Target, an ASCH domain-containing protein: MKNLQLAVKSEYFDAIKSGEKTEEYRLVNDYWWERLVGRDFDRLIITKGYPKRDDESRRIECKYRGYEIKEITHPHFGSEPVEVFSIKVEL

Starting binder, a nanobody: QVQLQESGGGLVQPGGSLRLSCAASGSTSSLSANGWYRQAPGKQRELVAAITILGVTFYADSVKGRFTISRDNAKNTVYLQMNSLKPEDTAVYYCTALYRSRWRLYWGQGTQVTVSS

Folding the sequences together gives this model.
Amino acid sequence: MKNLQLAVKSEYFDAIKSGEKTEEYRLVNDYWWERLVGRDFDRLIITKGYPKRDDESRRIECKYRGYEIKEITHPHFGSEPVEVFSIKVEL
Amino acid sequence: QVQLQESGGGLVQPGGSLRLSCAASGSTSSLSANGWYRQAPGKQRELVAAITILGVTFYADSVKGRFTISRDNAKNTVYLQMNSLKPEDTAVYYCTALYRSRWRLYWGQGTQVTVSS
């Protein structure tokens, strides 16, 4: 079983857990290209920061449903459009 | 269904150049990116270069400054210009495509590039 693990800030973790947030963004760059493109995963693991392995309260597991590349404008990335991997995080 | 057809491989002397082409057929309206991978005998496939639909490019460190990926959107064709070729560049080169909502790569059949005296 191959897992993709993504650490996120507390507010994003909570929004994913509640179902309010269904996508997680990562910039299209060398680092994320190598981790995502041409890779298969069975499970997606979302963590609130970097918890110890057995801290289930800071950990969500779901089926890995892939991603798409899209252009977004988001204050977190500045005022100009950027390309992102939009990773599906639906529970 | 998308099909990818590579061309332009062959035998070349060290220091020489080759230009690989990859034409896509079938539905292409949702293209996100193209790539070139290579596999030498006994080694794993490795990314050589990639280009997104918006024109952002990535290169393996071993080919930076020598290889250039480009795309002709009108012809639905991606290219790899390979200059200053070295024996280490000998491999089967594979064209790839990534489409919207299809996170897995489509692969061509590969074309052999051999750099030898």

The site spans the target's helical Asp30, Trp33 and Glu34, loop residues Val28, Asn29, Val37, Gly38 and Asp40, and strand residues Tyr67, Glu68, Ile69, Glu71 and Glu83. Numbering is sequential along each chain, without an antibody scheme. All structures and binding effects are computed, not measured, and may be mistaken. Changes are made to the binder, always on the baseline, the best design so far.

Ile53Lys/Val56His/Leu98Asp/Ser101Tyr is predicted to bind more weakly than the starting design. In CDR2, Lys53 has no steady contact and His56 only grazes the target. In CDR3, Asp98 hydrogen-bonds to target Tyr67 but gives up leucine's contact with Ile69. Tyr101 trades a hydrogen bond to target Glu68 for packing and a backbone bond to Tyr67, while binder Trp103 loses its own backbone bond there. The new bonds may not repay these losses, and the baseline stays.

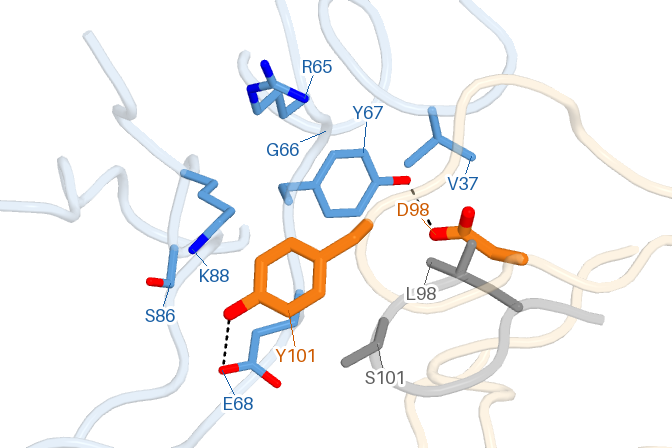
Ser101Tyr and Leu98Asp near target Tyr67, Glu68 and Lys88, with old side chains gray, new ones orange and target residues blue. In every panel, a dashed line is a polar contact in that particular model; some don't hold up in repeat predictions, and the text doesn't count them.

Ala33Ile/Ala50Trp/Arg100Tyr is predicted to bind much more weakly and is dropped. The complex has no reliable geometry, so only the old contacts offer clues. Ala33 in CDR1 and Ala50 in CDR2 both lie against target Trp33, and larger side chains probably crowd its ring. Arg100 only brushed target Glu68.

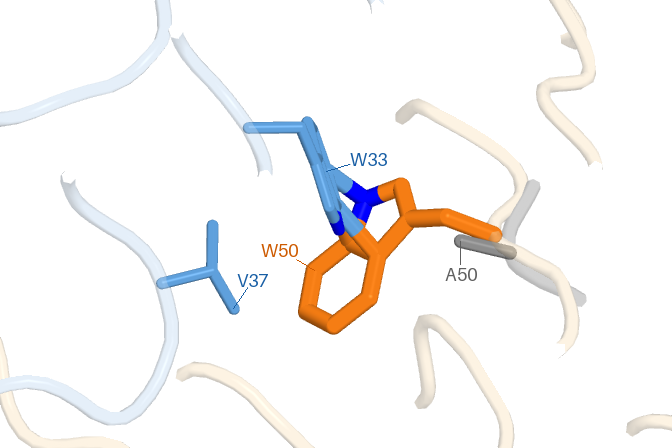
Ala50Trp beside target Trp33 and Val37.

With Ala50Glu/Phe58Met/Arg100Tyr/Arg104Asn, predicted binding is far weaker, and the binder's position is uncertain. Glu50 would put a charge against target Trp33, Met58 replaces a CDR2 ring that covered target Val28, Asn29, Asp30 and Trp33, and neutral Asn104 cannot keep CDR3's salt bridge to target Asp40.

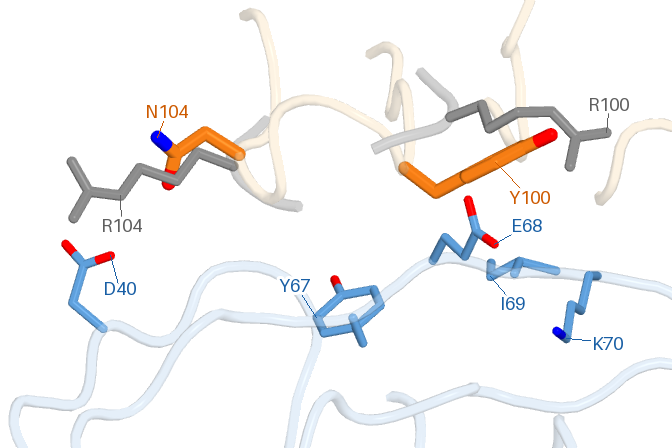
Arg100Tyr and Arg104Asn near target Asp40 and Glu68, overlaid on the baseline pose.

Leu54Glu/Leu98Lys/Trp103Phe/Arg104Ser is also expected to bind much more weakly. No dependable complex emerges. Leu54 in CDR2 rested on target Glu71 and Glu83, which would likely repel a glutamate. Phe103 offers less surface than the tryptophan that lay along target Tyr64, Gly66 and Tyr67, and the salt bridge is again removed.

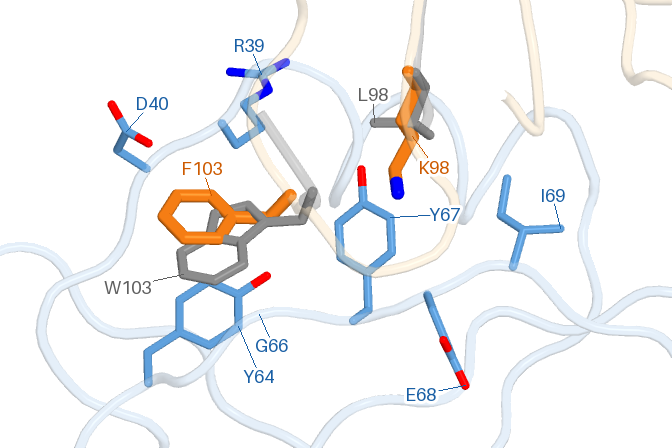
Trp103Phe and Leu98Lys near target Tyr64, Tyr67 and Ile69, superposed on the baseline pose.

Ala50Thr/Phe58Tyr/Trp103Leu is predicted to bind far more weakly, without a trustworthy pose. The binder remains nonpolar at 103 but loses the broad ring. Threonine and tyrosine each add a hydroxyl near target Trp33, where room may be scarce.

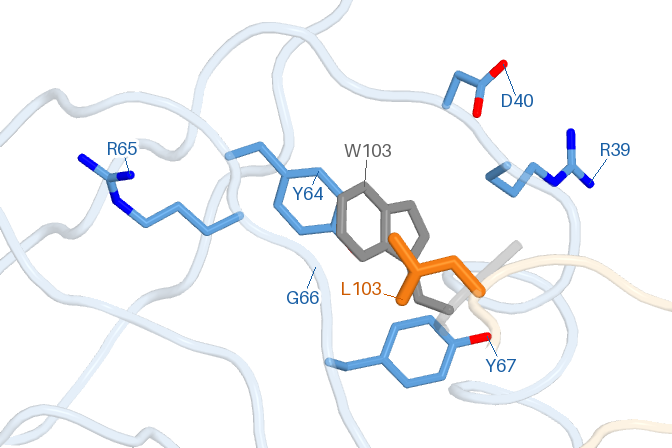
Trp103Leu beside target Tyr64, Gly66 and Tyr67.

For Leu54Ile/Val56Arg/Arg100Phe/Leu105His, the prediction is much weaker binding. The docking is unresolved. Leu105 in CDR3 sat on target Val37 and Gly38, a patch that may suit a polar histidine poorly, though the other changes could matter as much.

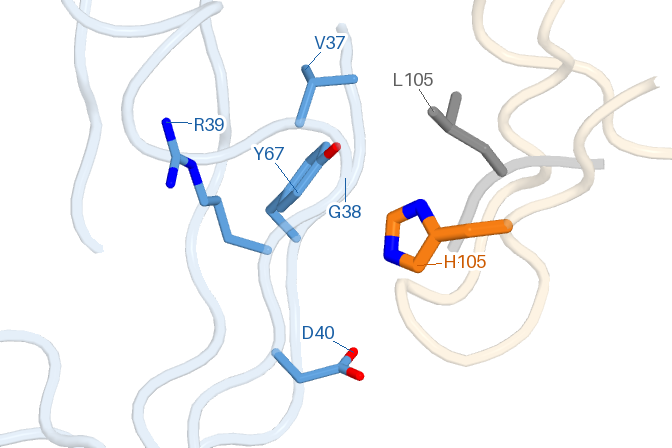
Leu105His next to target Val37 and Gly38.

Leu54Glu/Val56Pro/Arg104Ala/Leu105Met is modelled as binding far more weakly and cannot be placed with confidence. An acid again faces the target's glutamates, proline may distort CDR2, and alanine cannot pair with target Asp40.

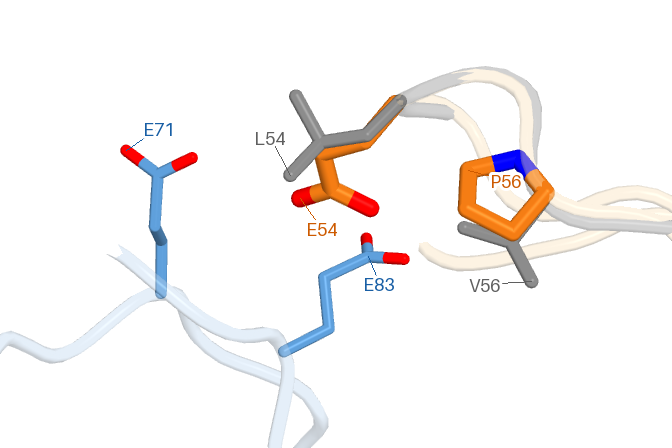
Leu54Glu and Val56Pro near target Glu71 and Glu83, laid onto the baseline pose.

Ser32Asp/Phe58Tyr/Leu98Arg/Trp103Glu is expected to bind much more weakly. Its placement is unreliable. Binder Ser32 and Leu98 touched target Ile69, and Leu98 and Trp103 touched Tyr67. Charges at those positions would probably shed water without gaining good partners.

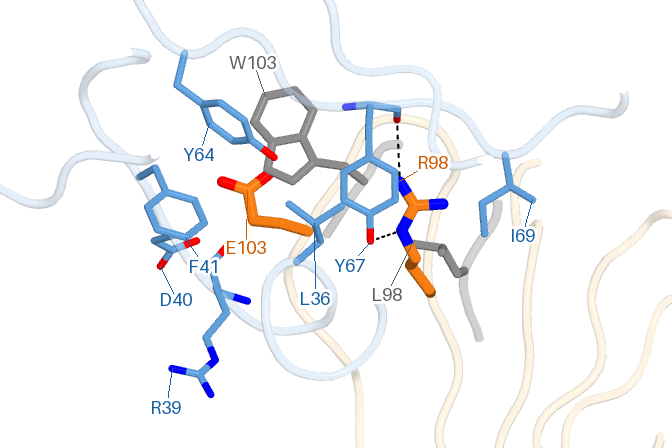
Trp103Glu and Leu98Arg near target Tyr64, Tyr67 and Ile69.

Leu54Met/Phe58Trp/Ser101Asp/Arg104Ser is predicted to bind far more weakly, so the starting design remains the baseline. With no credible pose, the causes are conjecture: Trp58 may be too bulky, Asp101 brings negative charge toward serine's former partner, target Glu68, and Ser104 forfeits the salt bridge.

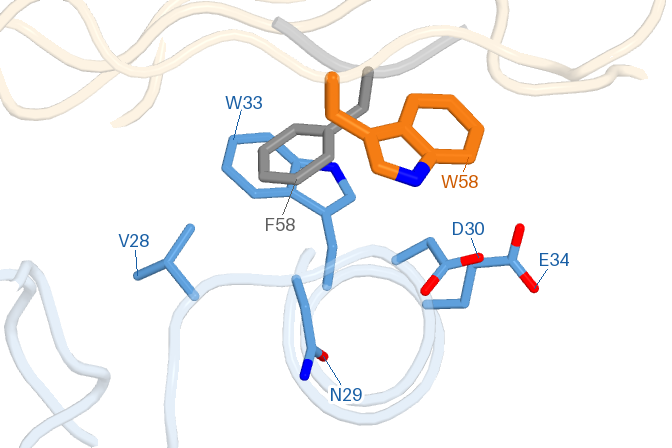
Phe58Trp against target Val28, Asn29, Asp30 and Trp33.

Ser30Leu/Phe58Ile/Tyr99Leu is predicted to bind more tightly and becomes the baseline. Binder positions 30 in CDR1 and 99 in CDR3 make no lasting target contact before or after. Ile58 keeps phenylalanine's contacts with target Asn29, Asp30 and Trp33, though not Val28 in this model. A compact hydrophobic side chain may fit better here, but the contacts do not explain the gain, and the other changes could act through loop shape.

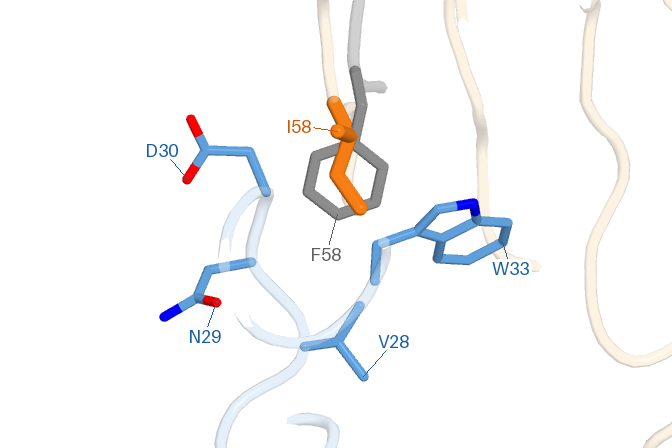
Phe58Ile beside target Val28, Asn29, Asp30 and Trp33.

Leu31Ile/Ser32Ala/Leu54Arg/Val56Thr is predicted to bind more tightly than that baseline and is carried forward. Neither new CDR1 residue holds a target contact. Arg54 lies against target Glu71 and Glu83 as leucine did, now with a complementary charge, although no salt bridge is seen. Thr56, similar in shape to valine, turns simple packing on Glu83 into a hydrogen bond. Both plausibly suit this acidic patch, but neither is tested alone. CDR3 also resettles: Leu98 moves from target Tyr67 and Ile69 to Val37, and Trp103 leaves Tyr64 and gains Glu68 and Ile69.

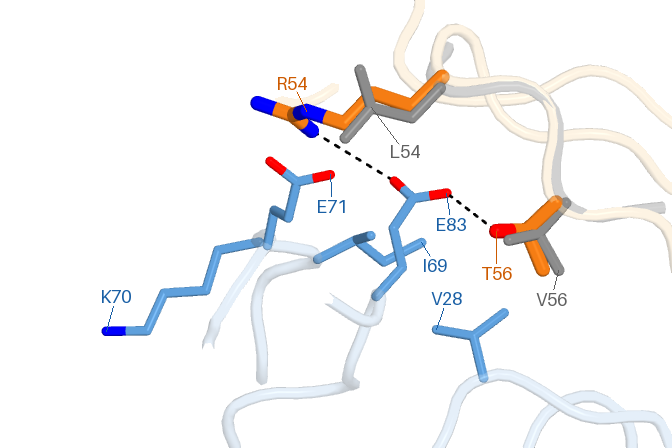
Leu54Arg and Val56Thr facing target Glu71 and Glu83.

Ala33Arg/Ile58Asp/Tyr59Lys/Leu105Ile is expected to bind much more weakly than the updated baseline. No convincing arrangement is found. Arg33 probably crowds target Trp33, while Asp58 replaces hydrophobic packing with a negative charge near target Asp30.

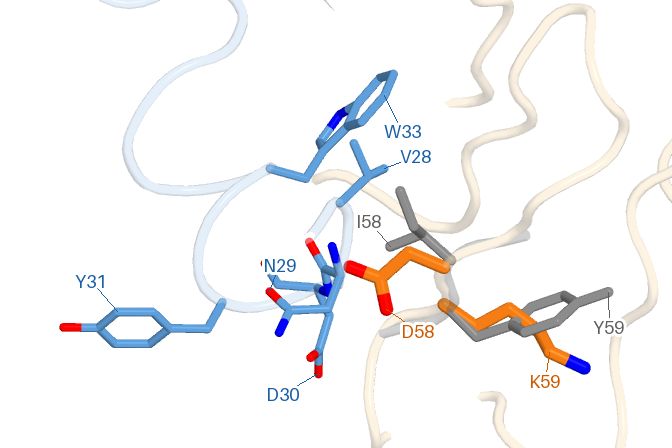
Ile58Asp and Tyr59Lys near target Asp30 and Trp33, overlaid on the baseline pose.

With Arg54Lys/Thr56His/Ile58Tyr/Trp103Ile, modelled binding is far weaker and the pose is uncertain. Lysine keeps the charge at 54, but the threonine that bonded to target Glu83 is gone, position 58 grows again, and isoleucine is unlikely to span target Tyr67, Glu68 and Ile69 as tryptophan did.

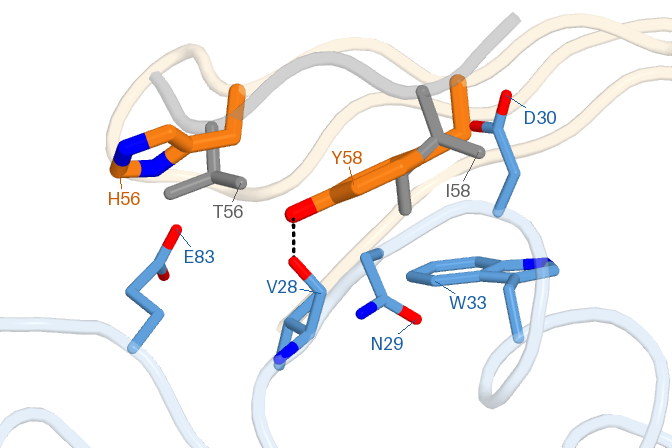
Ile58Tyr and Thr56His near target Asp30, Trp33 and Glu83.

Arg54Val/Gly55Asn/Arg104Met/Leu105Phe is predicted to bind much more weakly. Val54 still reaches target Glu83 but not Glu71, and Asn55 has no steady partner. Phe105 preserves the contacts with target Val37 and Gly38, whereas Met104 loses the salt bridge and gains nothing. Losing positive charge at both acidic patches is a plausible cause.

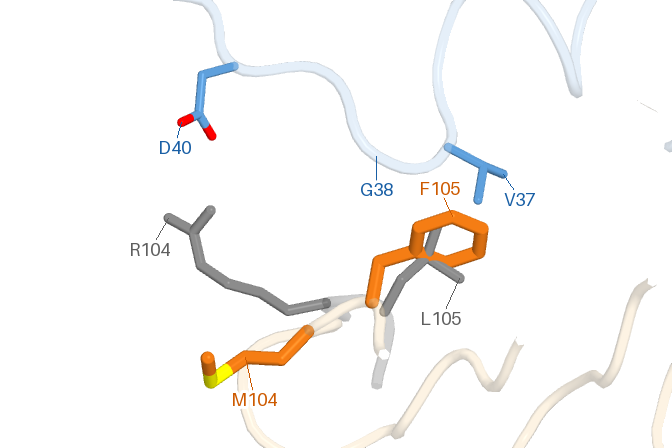
Leu105Phe and Arg104Met beside target Val37, Gly38 and Asp40.

Arg54Lys/Thr56Ser/Trp103Ala/Arg104Thr is likewise predicted to bind far more weakly. Lys54 touches target Glu83 but not Glu71, and Ser56 bonds to Glu83 through both side chain and backbone. CDR3 seems to suffer more. Ala103 exchanges its packing along the target strand for a backbone bond to Gly38, Thr104 has no partner, and binder Leu105 slips off target Gly38.

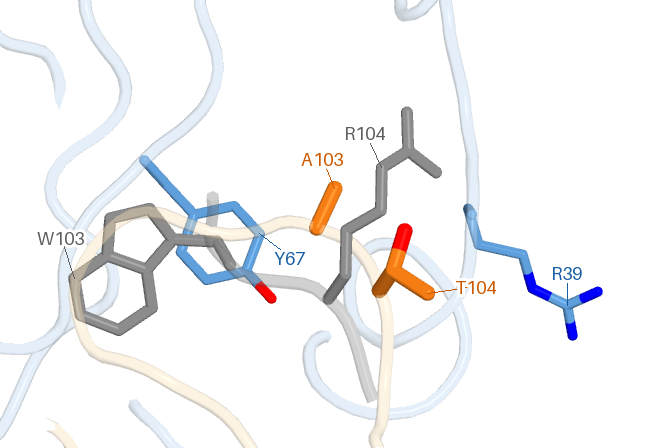
Trp103Ala and Arg104Thr near target Arg39 and Tyr67, with the old binder laid onto the new pose.

For Arg54Gly/Ile58Val/Ser101Pro, expected binding is much weaker, with no settled complex. Glycine removes the side chain facing the target's glutamates, and valine may underfill the space beside target Trp33. Ser101 no longer had a steady contact, but proline could bend CDR3.

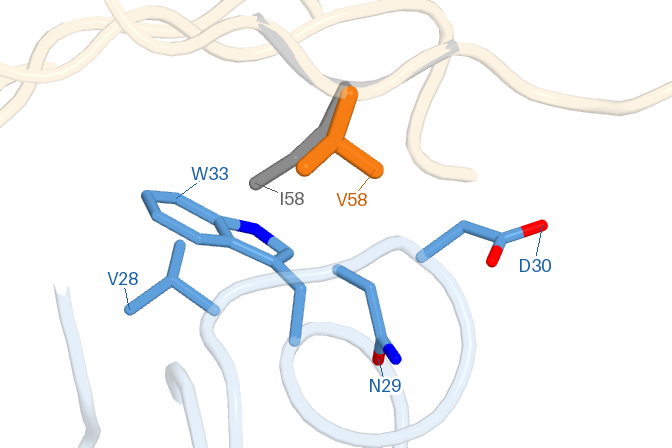
Ile58Val near target Val28 and Trp33, superposed on the baseline pose.

Arg54Asp/Thr56Ser/Tyr59Leu/Leu98Lys is predicted to bind far more weakly. The binder docks differently, with Asp54, Ser56 and Leu59 all lacking stable contacts. Lys98 leaves target Val37 for Asn29, Asp30 and Trp33, forming a salt bridge with Asp30. That bridge belongs to another pose and apparently does not make up for CDR2's lost hold on target Glu71 and Glu83.

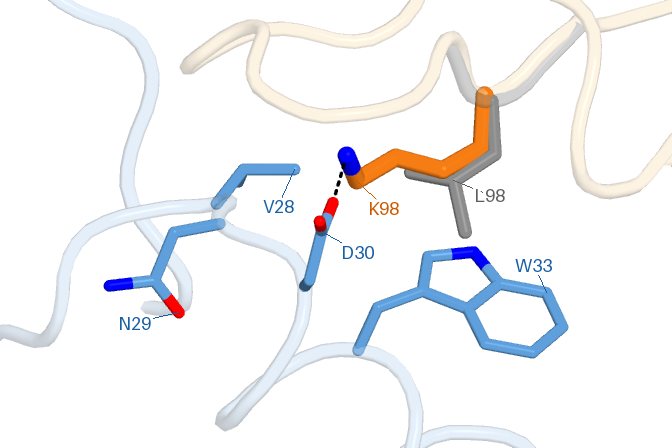
Leu98Lys near target Asn29, Asp30 and Trp33, with the old binder placed on the new pose.

Arg54Lys/Ile58Thr/Leu98Tyr/Leu105Trp is modelled as binding much more weakly and is set aside. Its geometry is unreliable. Threonine makes position 58 smaller and more polar, and large rings replace both leucines that met target Val37, possibly overfilling that area.

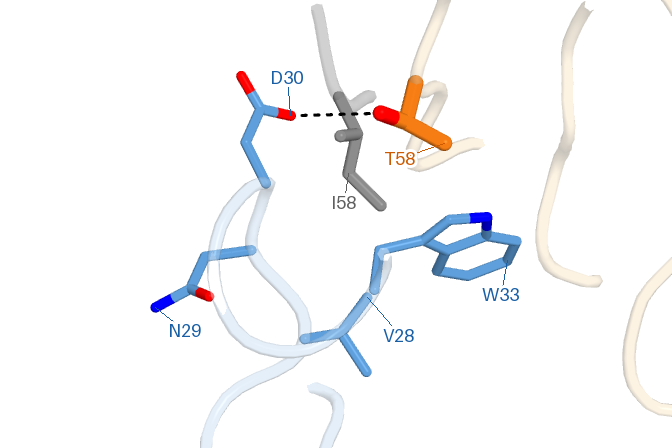
Ile58Thr beside target Val28, Asn29, Asp30 and Trp33.

The best design carries Ser30Leu/Leu31Ile/Ser32Ala/Leu54Arg/Val56Thr/Phe58Ile/Tyr99Leu. It has a confidently modelled interface and is predicted to bind much more tightly than the start.

Its sequence: QVQLQESGGGLVQPGGSLRLSCAASGSTSLIAANGWYRQAPGKQRELVAAITIRGTTIYADSVKGRFTISRDNAKNTVYLQMNSLKPEDTAVYYCTALLRSRWRLYWGQGTQVTVSS

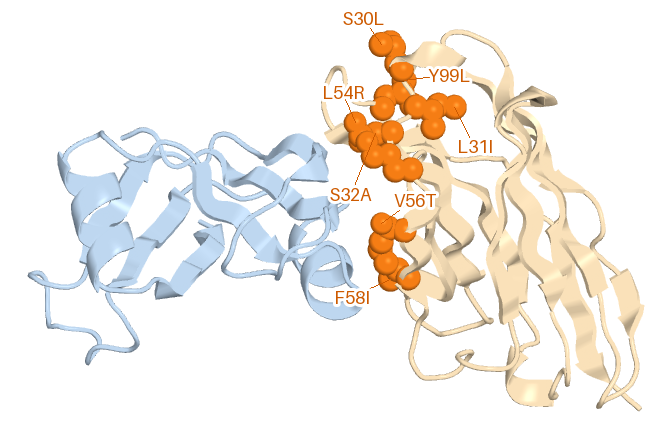
The whole final complex, target pale blue and binder pale orange, with side chains that differ from the start as orange spheres.

Because the changes came in groups, each position's preference is an inference. Around target Trp33, the predictions favor small alanines at binder positions 33 and 50 and an isoleucine at 58, which in the final model also reaches target Val28, Asn29 and Asp30. The binder's framework contributes too: Leu47 lies against target Trp33 and Glu34, Tyr37 hydrogen-bonds to Trp33, and Lys64 forms a salt bridge with Asp30, although binder Asp61 sits close to that same negative charge.

At the acidic patches, the predictions favor binder Arg54 against target Glu71 and Glu83, hydroxyls from Thr52 and Thr56 bonding to Glu83, and Arg104 paired with Asp40. They also favor the broad ring of Trp103 along target Tyr67 to Ile69, with leucines at 98 and 105 on target Val37. Every candidate replacing Trp103 or Arg104 is predicted to bind much more weakly. The predictions argue against those replacements, against added bulk or charge beside target Trp33, and against acids facing the target's glutamates.